# Mutating a nanobody against a Flavobacteriia domain

The target is a carboxypeptidase regulatory-like domain-containing protein from Flavobacteriia bacterium 40-80, and the binder is a nanobody.

Target sequence: MKSSNKYILFVLVFVVAFFTGCKPKKDTVAKIYVYNNTNKVIPECRVVLWGKASPDGKGQENVVIYETAYTNSAGEAVFYFSELYQKGMAGVAILNIEAKKGNYNGSGIIKVEEEITNEATVYIAP

Starting nanobody: QVQLVESGGGLVQPGRSLRLSCAASGYTLSGEIVAWYRQAPGKQRELVASIFSNDQTYYADSVKGRFTISRDNGKNTVYLQMNSLKPEDTAVYYCNVVLDDYWGQGTQVTVSS

The two are predicted to dock like this:
Amino acid sequence: MKSSNKYILFVLVFVVAFFTGCKPKKDTVAKIYVYNNTNKVIPECRVVLWGKASPDGKGQENVVIYETAYTNSAGEAVFYFSELYQKGMAGVAILNIEAKKGNYNGSGIIKVEEEITNEATVYIAP
Amino acid sequence: QVQLVESGGGLVQPGRSLRLSCAASGYTLSGEIVAWYRQAPGKQRELVASIFSNDQTYYADSVKGRFTISRDNGKNTVYLQMNSLKPEDTAVYYCNVVLDDYWGQGTQVTVSS
Repeated sequence: MKSSNKYILFVLVFVVAFFTGCKPKKDTVAKIYVYNNTNKVIPECRVVLWGKASPDGKGQENVVIYETAYTNSAGEAVFYFSELYQKGMAGVAILNIEAKKGNYNGSGIIKVEEEITNEATVYIAP
Repeated sequence: QVQLVESGGGLVQPGRSLRLSCAASGYTLSGEIVAWYRQAPGKQRELVASIFSNDQTYYADSVKGRFTISRDNGKNTVYLQMNSLKPEDTAVYYCNVVLDDYWGQGTQVTVSS
């Protein structure tokens, strides 16, 4: 009797393992923290992410990811990529960060991987 | 006072060319991210082209191969060369300094027989 229960359990485990591979896609997110040169968070700072979508993004047309946002009260600019890049963004992208508020500006780079929250910090100065 | 002034719009026949200019005063465009947008009647404003701080460029699919954005730092001006114009290109064209969110007043482009 244990051997027949073992076969049933094996089939159920195999089916469950198969279904656990069908998880919903997570959002691809970039979160940019902006600080000034005295390490204070900077709200309402304009942030631009831009760069080429992927290696096979038809480089002859200079295809660029181009997203803008303002930082919130915690100094965070949040970017969601799920709608823009389902065809053009494959795996990993390296994007430029530009940030500016008044006469303070700064730049950086973010590595964006699919289905995770990617994070980077930019410092702005005169 | 920061001011962006678009010019070079007009009425042209399909297949012709126009060159738009965005001249800045009170603001230096060198090294800035500058974009051209357009808005047709009854449509949402759409991004047409951008030139980035390192002079890399972006073009919307609808204008790739026909439009070219460029910068002349000596004249503090960004251009949009529009070739092979189509009736679908009819819109008001706006210049935008992206990081400071400055906008010009727009210039009308009409492509019609």

Every structure and outcome here is computed, and nothing has been measured at the bench. Residues are numbered sequentially along each chain, not by an antibody scheme.

The site lies on the target's strands, where hydrophobic V48, W50 and Y66 mix with charged R46, E98 and K100. The nanobody meets it with all three CDR loops and some framework. Mutations always refer to the nanobody, and each mutant is compared with the parent, the best design so far.

## I33W and F52L

What happens with a larger residue in CDR1 and a smaller one in CDR2?

Prediction: The mutant ranks worse. In the parent, I33 rests against the target's V48 and E98, and F52 against its W50 and Y66. The mutant has no reliable pose, and either mutation could be responsible.

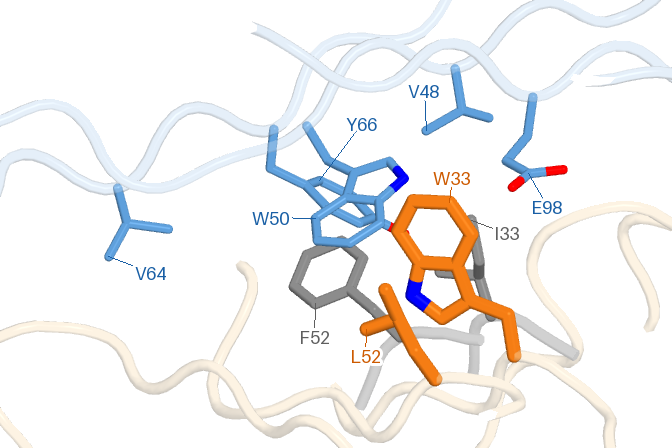
I33W and F52L near target V48, W50, Y66 and E98, with old side chains gray, new ones orange and target residues blue. Here and below, any dashes link polar atoms that lie close in one sampled model; the discussion ignores those that don't recur across predictions.

## F52G

Can position 52 do without a side chain?

Prediction: F52G is expected to be a weaker binder. Its placement is uncertain, but glycine has nothing to lay against the target's W50 and Y66, which probably explains the drop.

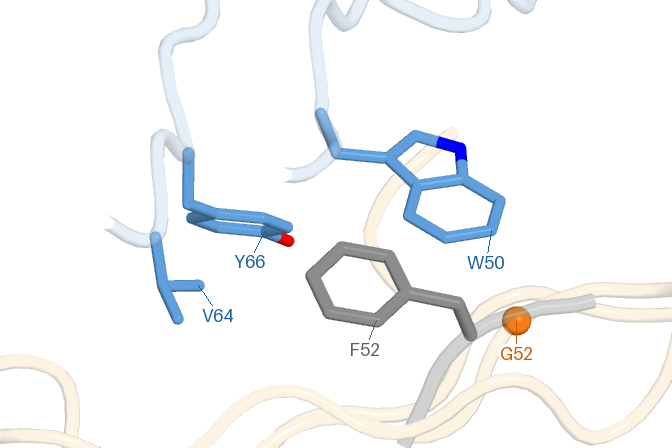
F52G with target W50, V64 and Y66.

## L99G

How does CDR3 respond to glycine in place of leucine?

Prediction: It ranks far worse. L99 nestles among the target's R46, V48, E98 and K100, whose charged side chains have nonpolar stems that suit a leucine. No dependable pose remains, suggesting that this packing anchors the loop.

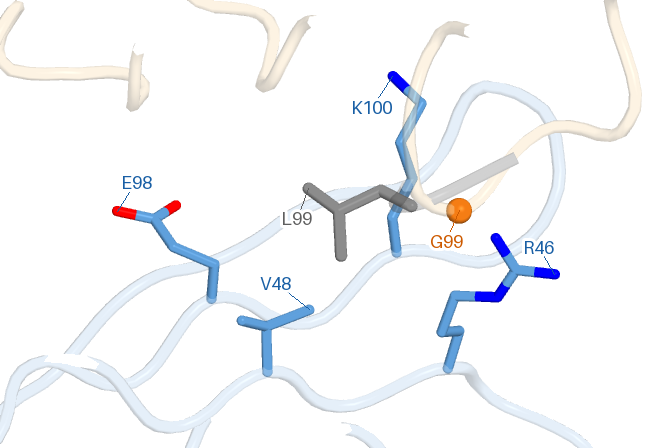
L99G with target R46, V48, E98 and K100.

## F52P

Can proline's ring stand in for phenylalanine's?

Prediction: A weaker binder is expected. The model settles on no clear pose. Proline may be too short to reach the target's W50 and Y66, and it also constrains the backbone.

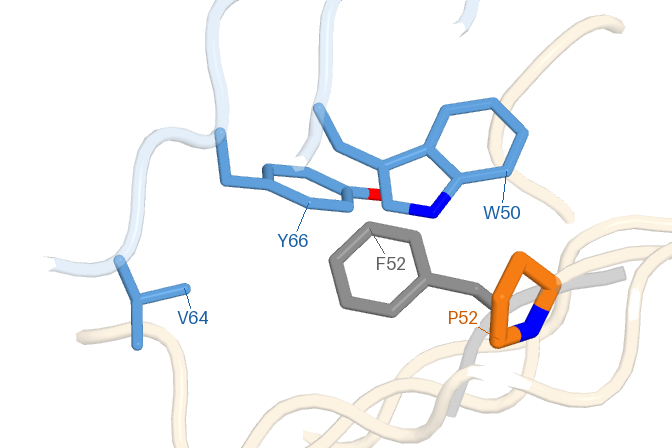
F52P with target W50, V64 and Y66.

## I33V

What does trimming a methyl group from I33 do?

Prediction: The ranking is essentially unchanged, so the parent stays. Isoleucine packs against the target's V48 and E98, while valine only grazes its Y66 and E98. Close packing here seems dispensable.

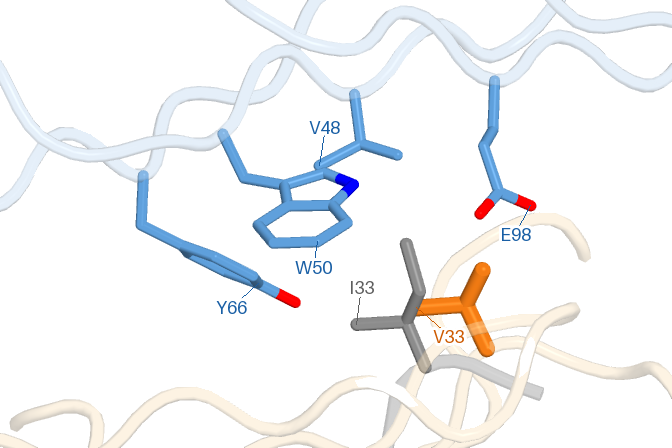
I33V with target V48, W50, Y66 and E98.

## Q56L

Does CDR2 prefer a nonpolar residue at 56?

Prediction: Q56L ranks about level with the parent and is not kept. Glutamine and leucine both lean on the target's W50, so the contact apparently needs no amide.

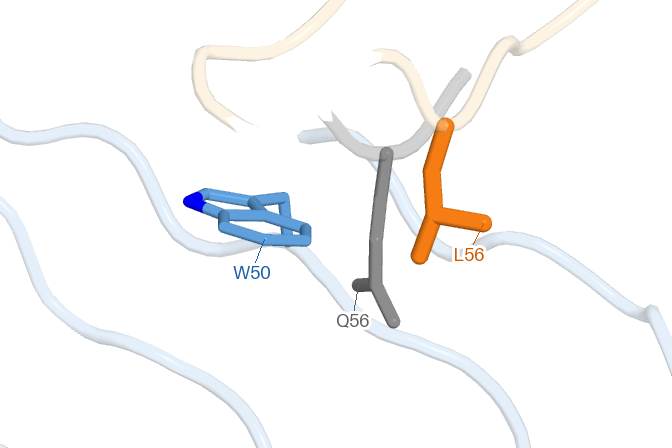
Q56L with target W50.

## L99R

What if position 99 carries a positive charge?

Prediction: This is expected to be a much weaker binder, and no trustworthy pose emerges. Arginine could in principle pair with the target's E98, but replacing leucine likely puts its charge uncomfortably near the target's R46 and K100.

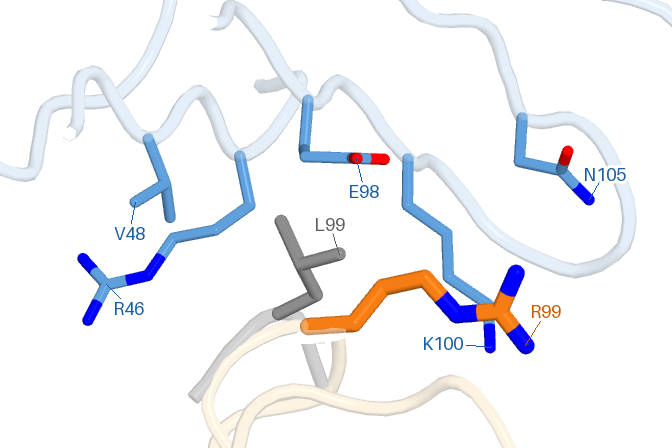
L99R laid onto the parent's pose, with target R46, V48, E98 and K100.

## L99P and D100N

How do proline and a neutral amide fare in CDR3?

Prediction: The pair ranks far worse. The pose is unresolved, and the mutations remove both the leucine and the charge behind D100's salt bridge to the target's K100. Their effects cannot be separated.

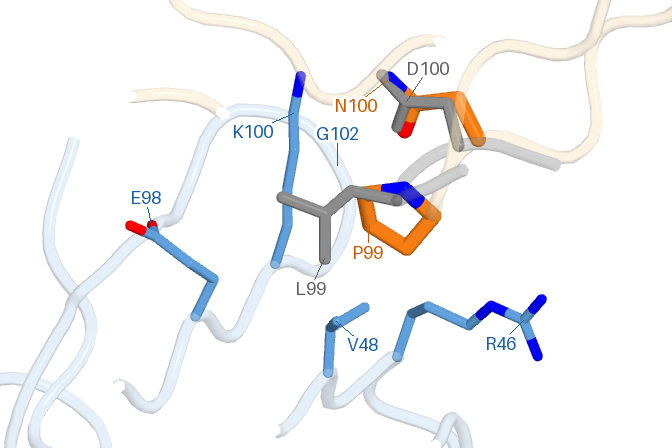
L99P and D100N laid onto the parent's pose, with target R46, V48, E98 and K100.

## F52M and S53K

What do methionine and lysine bring to CDR2?

Prediction: This mutant ranks better and becomes the parent. M52 keeps phenylalanine's contacts with the target's W50 and Y66. Where S53 hydrogen-bonds to the target's E98, K53 packs against it and forms a salt bridge. The charge pairing is a plausible benefit, though neither mutation is tested alone.

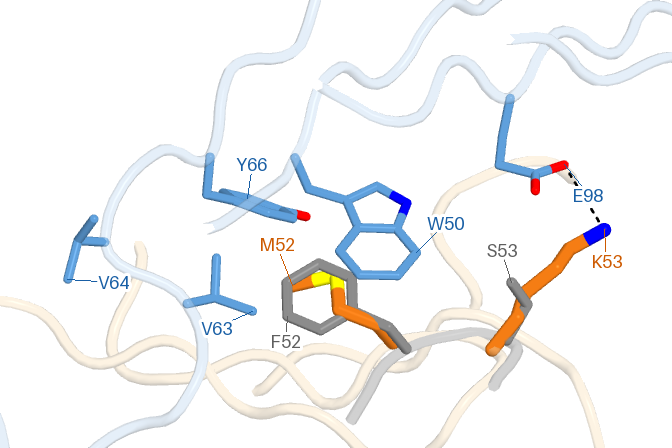
F52M and S53K with target W50, Y66 and E98.

## T57L and L99F

Is there room for more hydrophobic bulk in CDR2 and CDR3?

Prediction: The result is expected to be a far weaker binder. The parent's T57 shares a backbone hydrogen bond with the target's V63, whereas L57 has no lasting contact. F99 keeps leucine's partners and adds the target's A99.

Elsewhere, the nanobody's I33 shifts from the target's V48 and E98 to Y66, and K53 stops packing on E98. The ring may be displacing its neighbors, but T57L could also contribute.

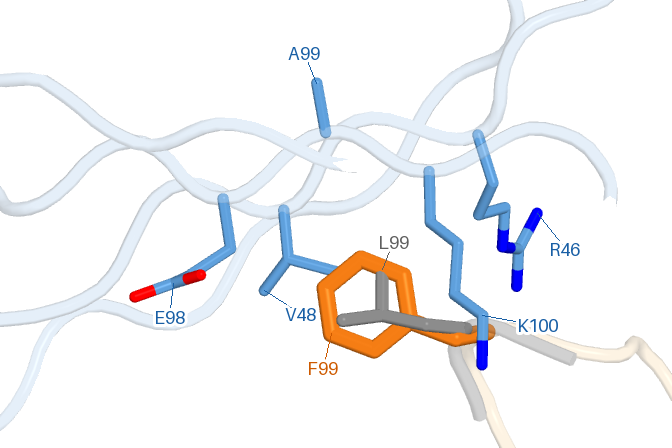
L99F with target R46, V48, E98, A99 and K100.

## Y58R and D100S

What follows from adding a positive charge to CDR2 and removing a negative one from CDR3?

Prediction: The design ranks far worse, with no convincing pose. In the parent, Y58 lies against the target's V63 and Y66, and D100 pairs with its K100. Arginine may suit that hydrophobic patch poorly and serine cannot form a salt bridge, so both are suspects.

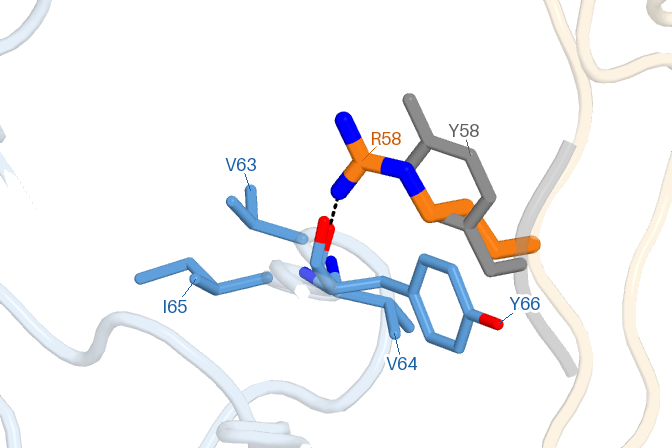
Y58R with target V63, V64, I65 and Y66.

## K53I and D55T

How does CDR2 fare with two charges removed?

Prediction: Expect a weaker binder. Isoleucine only brushes the target's E98, where lysine packs and forms a salt bridge. Neither D55 nor T55 steadily touches the target, making the lost bridge the likelier cause.

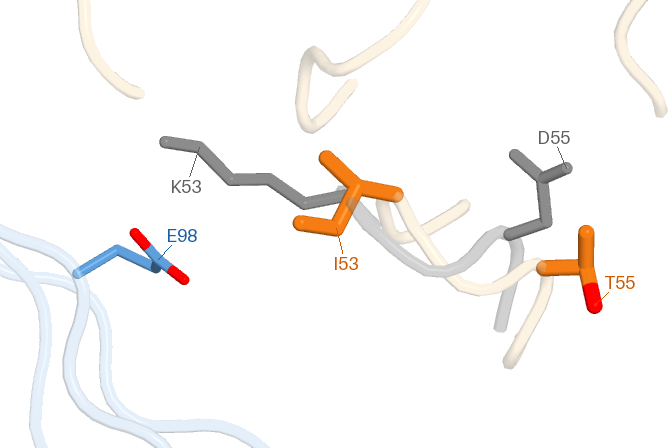
K53I and D55T with target E98.

## Y59E and L99F

What does phenylalanine at 99 do alongside a new acid in CDR2?

Prediction: This combination ranks far worse. Y59 has no stable contact, and E59 just skims the target's V64. F99 again adds the target's A99 to leucine's contacts, while D100 stops packing against the target's K100. Two large drops sharing L99F cast suspicion on the ring, without isolating it.

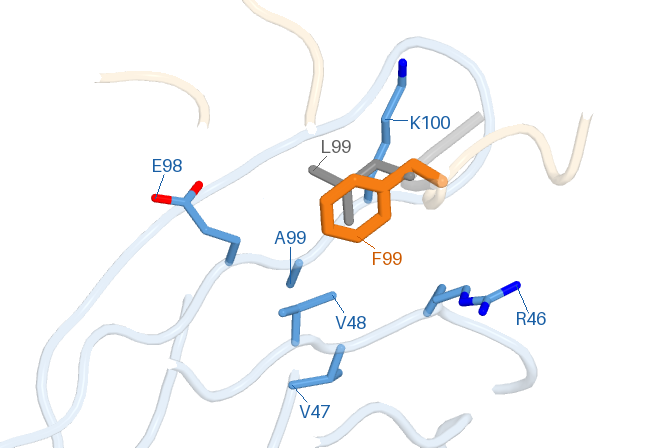
L99F with target R46, V48, E98, A99 and K100.

## Y27W

Does a larger aromatic in CDR1 make a difference?

Prediction: Y27W is expected to be a stronger binder and is carried forward. Tyrosine scarcely reaches the target's K100, and tryptophan makes no consistent contact, although the nanobody's Y58 gains packing on the target's I65. The contacts don't explain the improvement, which may be indirect.

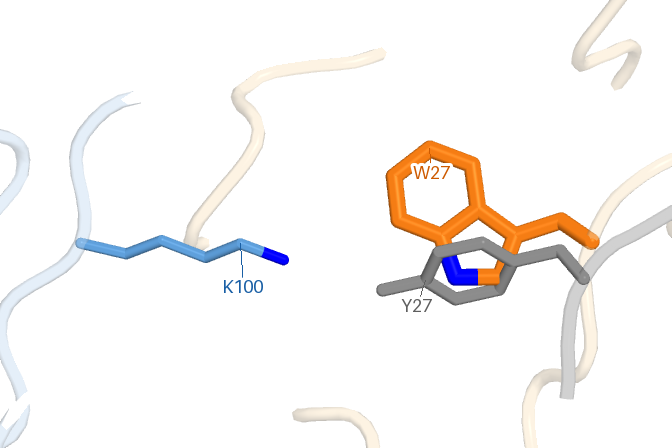
Y27W with target K100.

## S50D

Can aspartate take over from serine in CDR2?

Prediction: S50D ranks far worse. Serine packs on the target's Y66 and hydrogen-bonds to it, while aspartate only packs. The nanobody's V98 and D101 gain contacts with the target's Y66 and R46 respectively, but I33 leaves V48, and Y58 leaves I65 and Y66. Burying a charge against the ring may be costly.

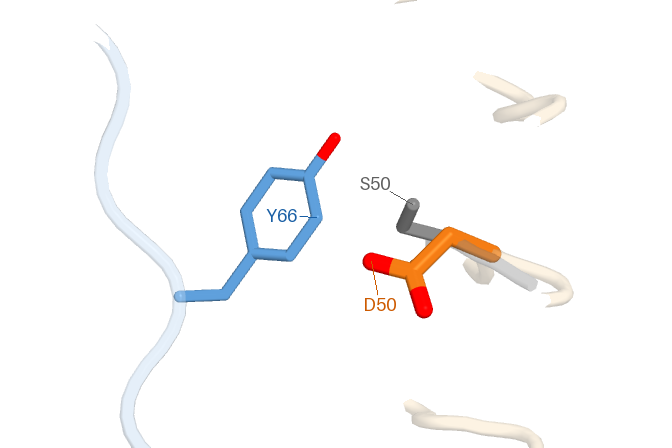
S50D with target Y66.

## S50D and Y58S

What if that aspartate comes with a smaller residue at 58?

Prediction: A much weaker binder is expected. D50 again lacks the hydrogen bond to the target's Y66, with the same shifts at the nanobody's I33, V98 and D101. Y58 spans the target's V63 through Y66, but S58 reaches only V64. Since S50D alone causes a large drop, serine's share is unclear.

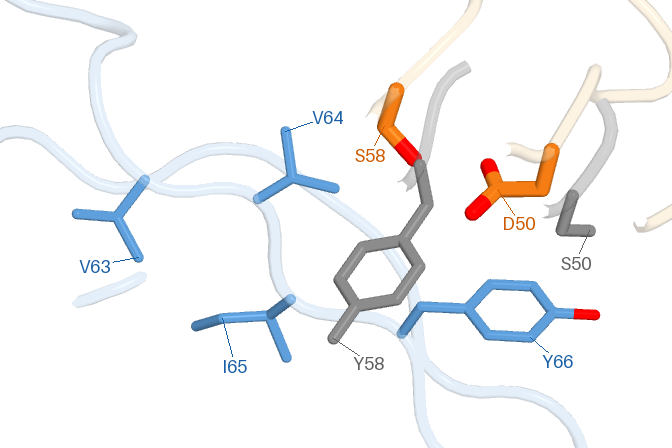
S50D and Y58S with target V63, V64, I65 and Y66.

## S50A

Does position 50 need its hydroxyl?

Prediction: The mutant ranks about the same, and the parent stays. Alanine still packs on the target's Y66 without the hydrogen bond. This suggests that aspartate's problem is its charge or size rather than the missing bond.

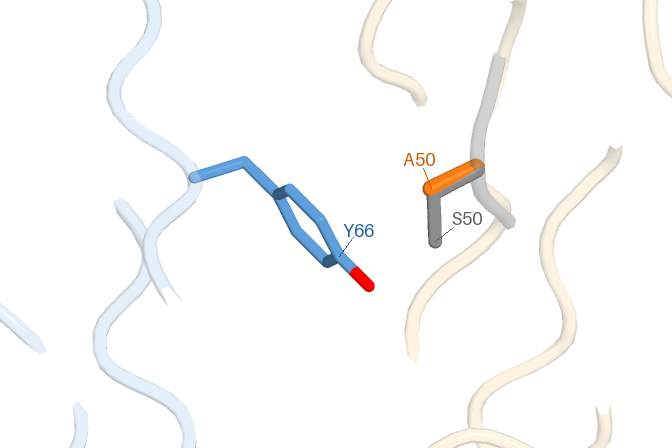
S50A with target Y66.

## L99S

Will a small polar residue serve at 99?

Prediction: L99S is expected to bind far more weakly. In this parent, leucine contacts the target's V48, E98 and K100, and serine retains only K100. The nanobody's Y58 also slips off the target's I65. Serine probably leaves too much space unfilled.

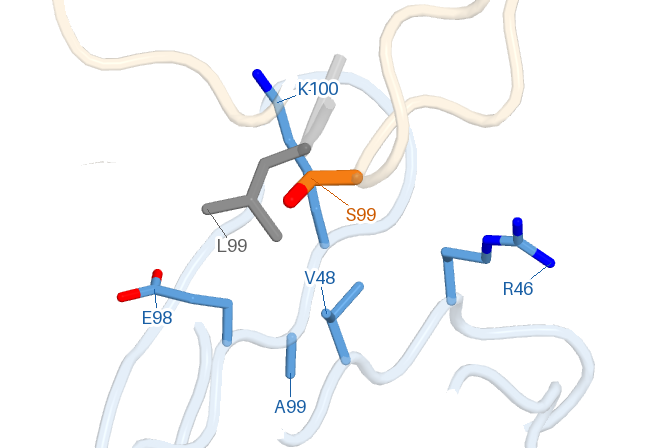
L99S with target R46, V48, E98 and K100.

## Y58L

How does leucine compare with tyrosine at 58?

Prediction: Y58L ranks better and becomes the parent. Leucine keeps the target's V64 and Y66, trading V63 and I65 for W50 and K52. Meanwhile, the nanobody's D101 gains packing on the target's R46, and I33 loses V48. A compact hydrophobic side chain may fit more snugly beside the target's aromatics.

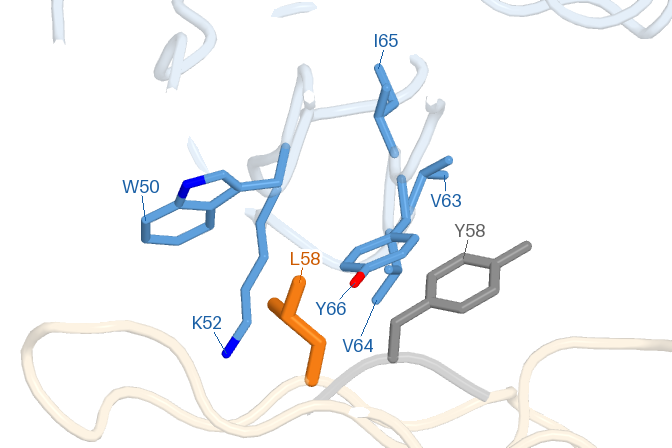
Y58L with target W50, K52, V64 and Y66.

## The final design

The best design carries Y27W, F52M, S53K and Y58L. It ranks far better than the start, and its interface is modelled with confidence.

Final nanobody: QVQLVESGGGLVQPGRSLRLSCAASGWTLSGEIVAWYRQAPGKQRELVASIMKNDQTLYADSVKGRFTISRDNGKNTVYLQMNSLKPEDTAVYYCNVVLDDYWGQGTQVTVSS

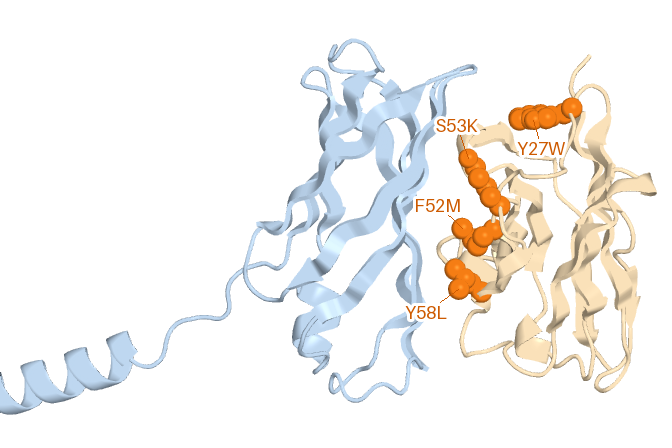
The final complex, with the target pale blue, the nanobody pale orange and side chains that differ from the start as orange spheres.

## What this target wants

The predictions favor leucine at nanobody position 99, set among the target's R46, V48, E98 and K100. Every mutant that replaces it ranks far worse, even when the replacement touches more of the target.

Over the target's W50 and Y66, they favor hydrophobic side chains with some reach: phenylalanine or methionine at nanobody position 52, and leucine at 58. Position 50 suits something small and neutral, while 33 tolerates valine and 56 leucine. Tryptophan is preferred at 27, for unclear reasons.

The favored design also pairs opposite charges: its K53 with the target's E98, D100 with K100, and D101 with R46. D101 hydrogen-bonds to the target's Y70 as well. None of these salt bridges is tested in isolation.

The predictions argue against replacing L99, putting glycine or proline at 52, or placing aspartate at 50, and they suggest caution in removing the charges at 53 and 100.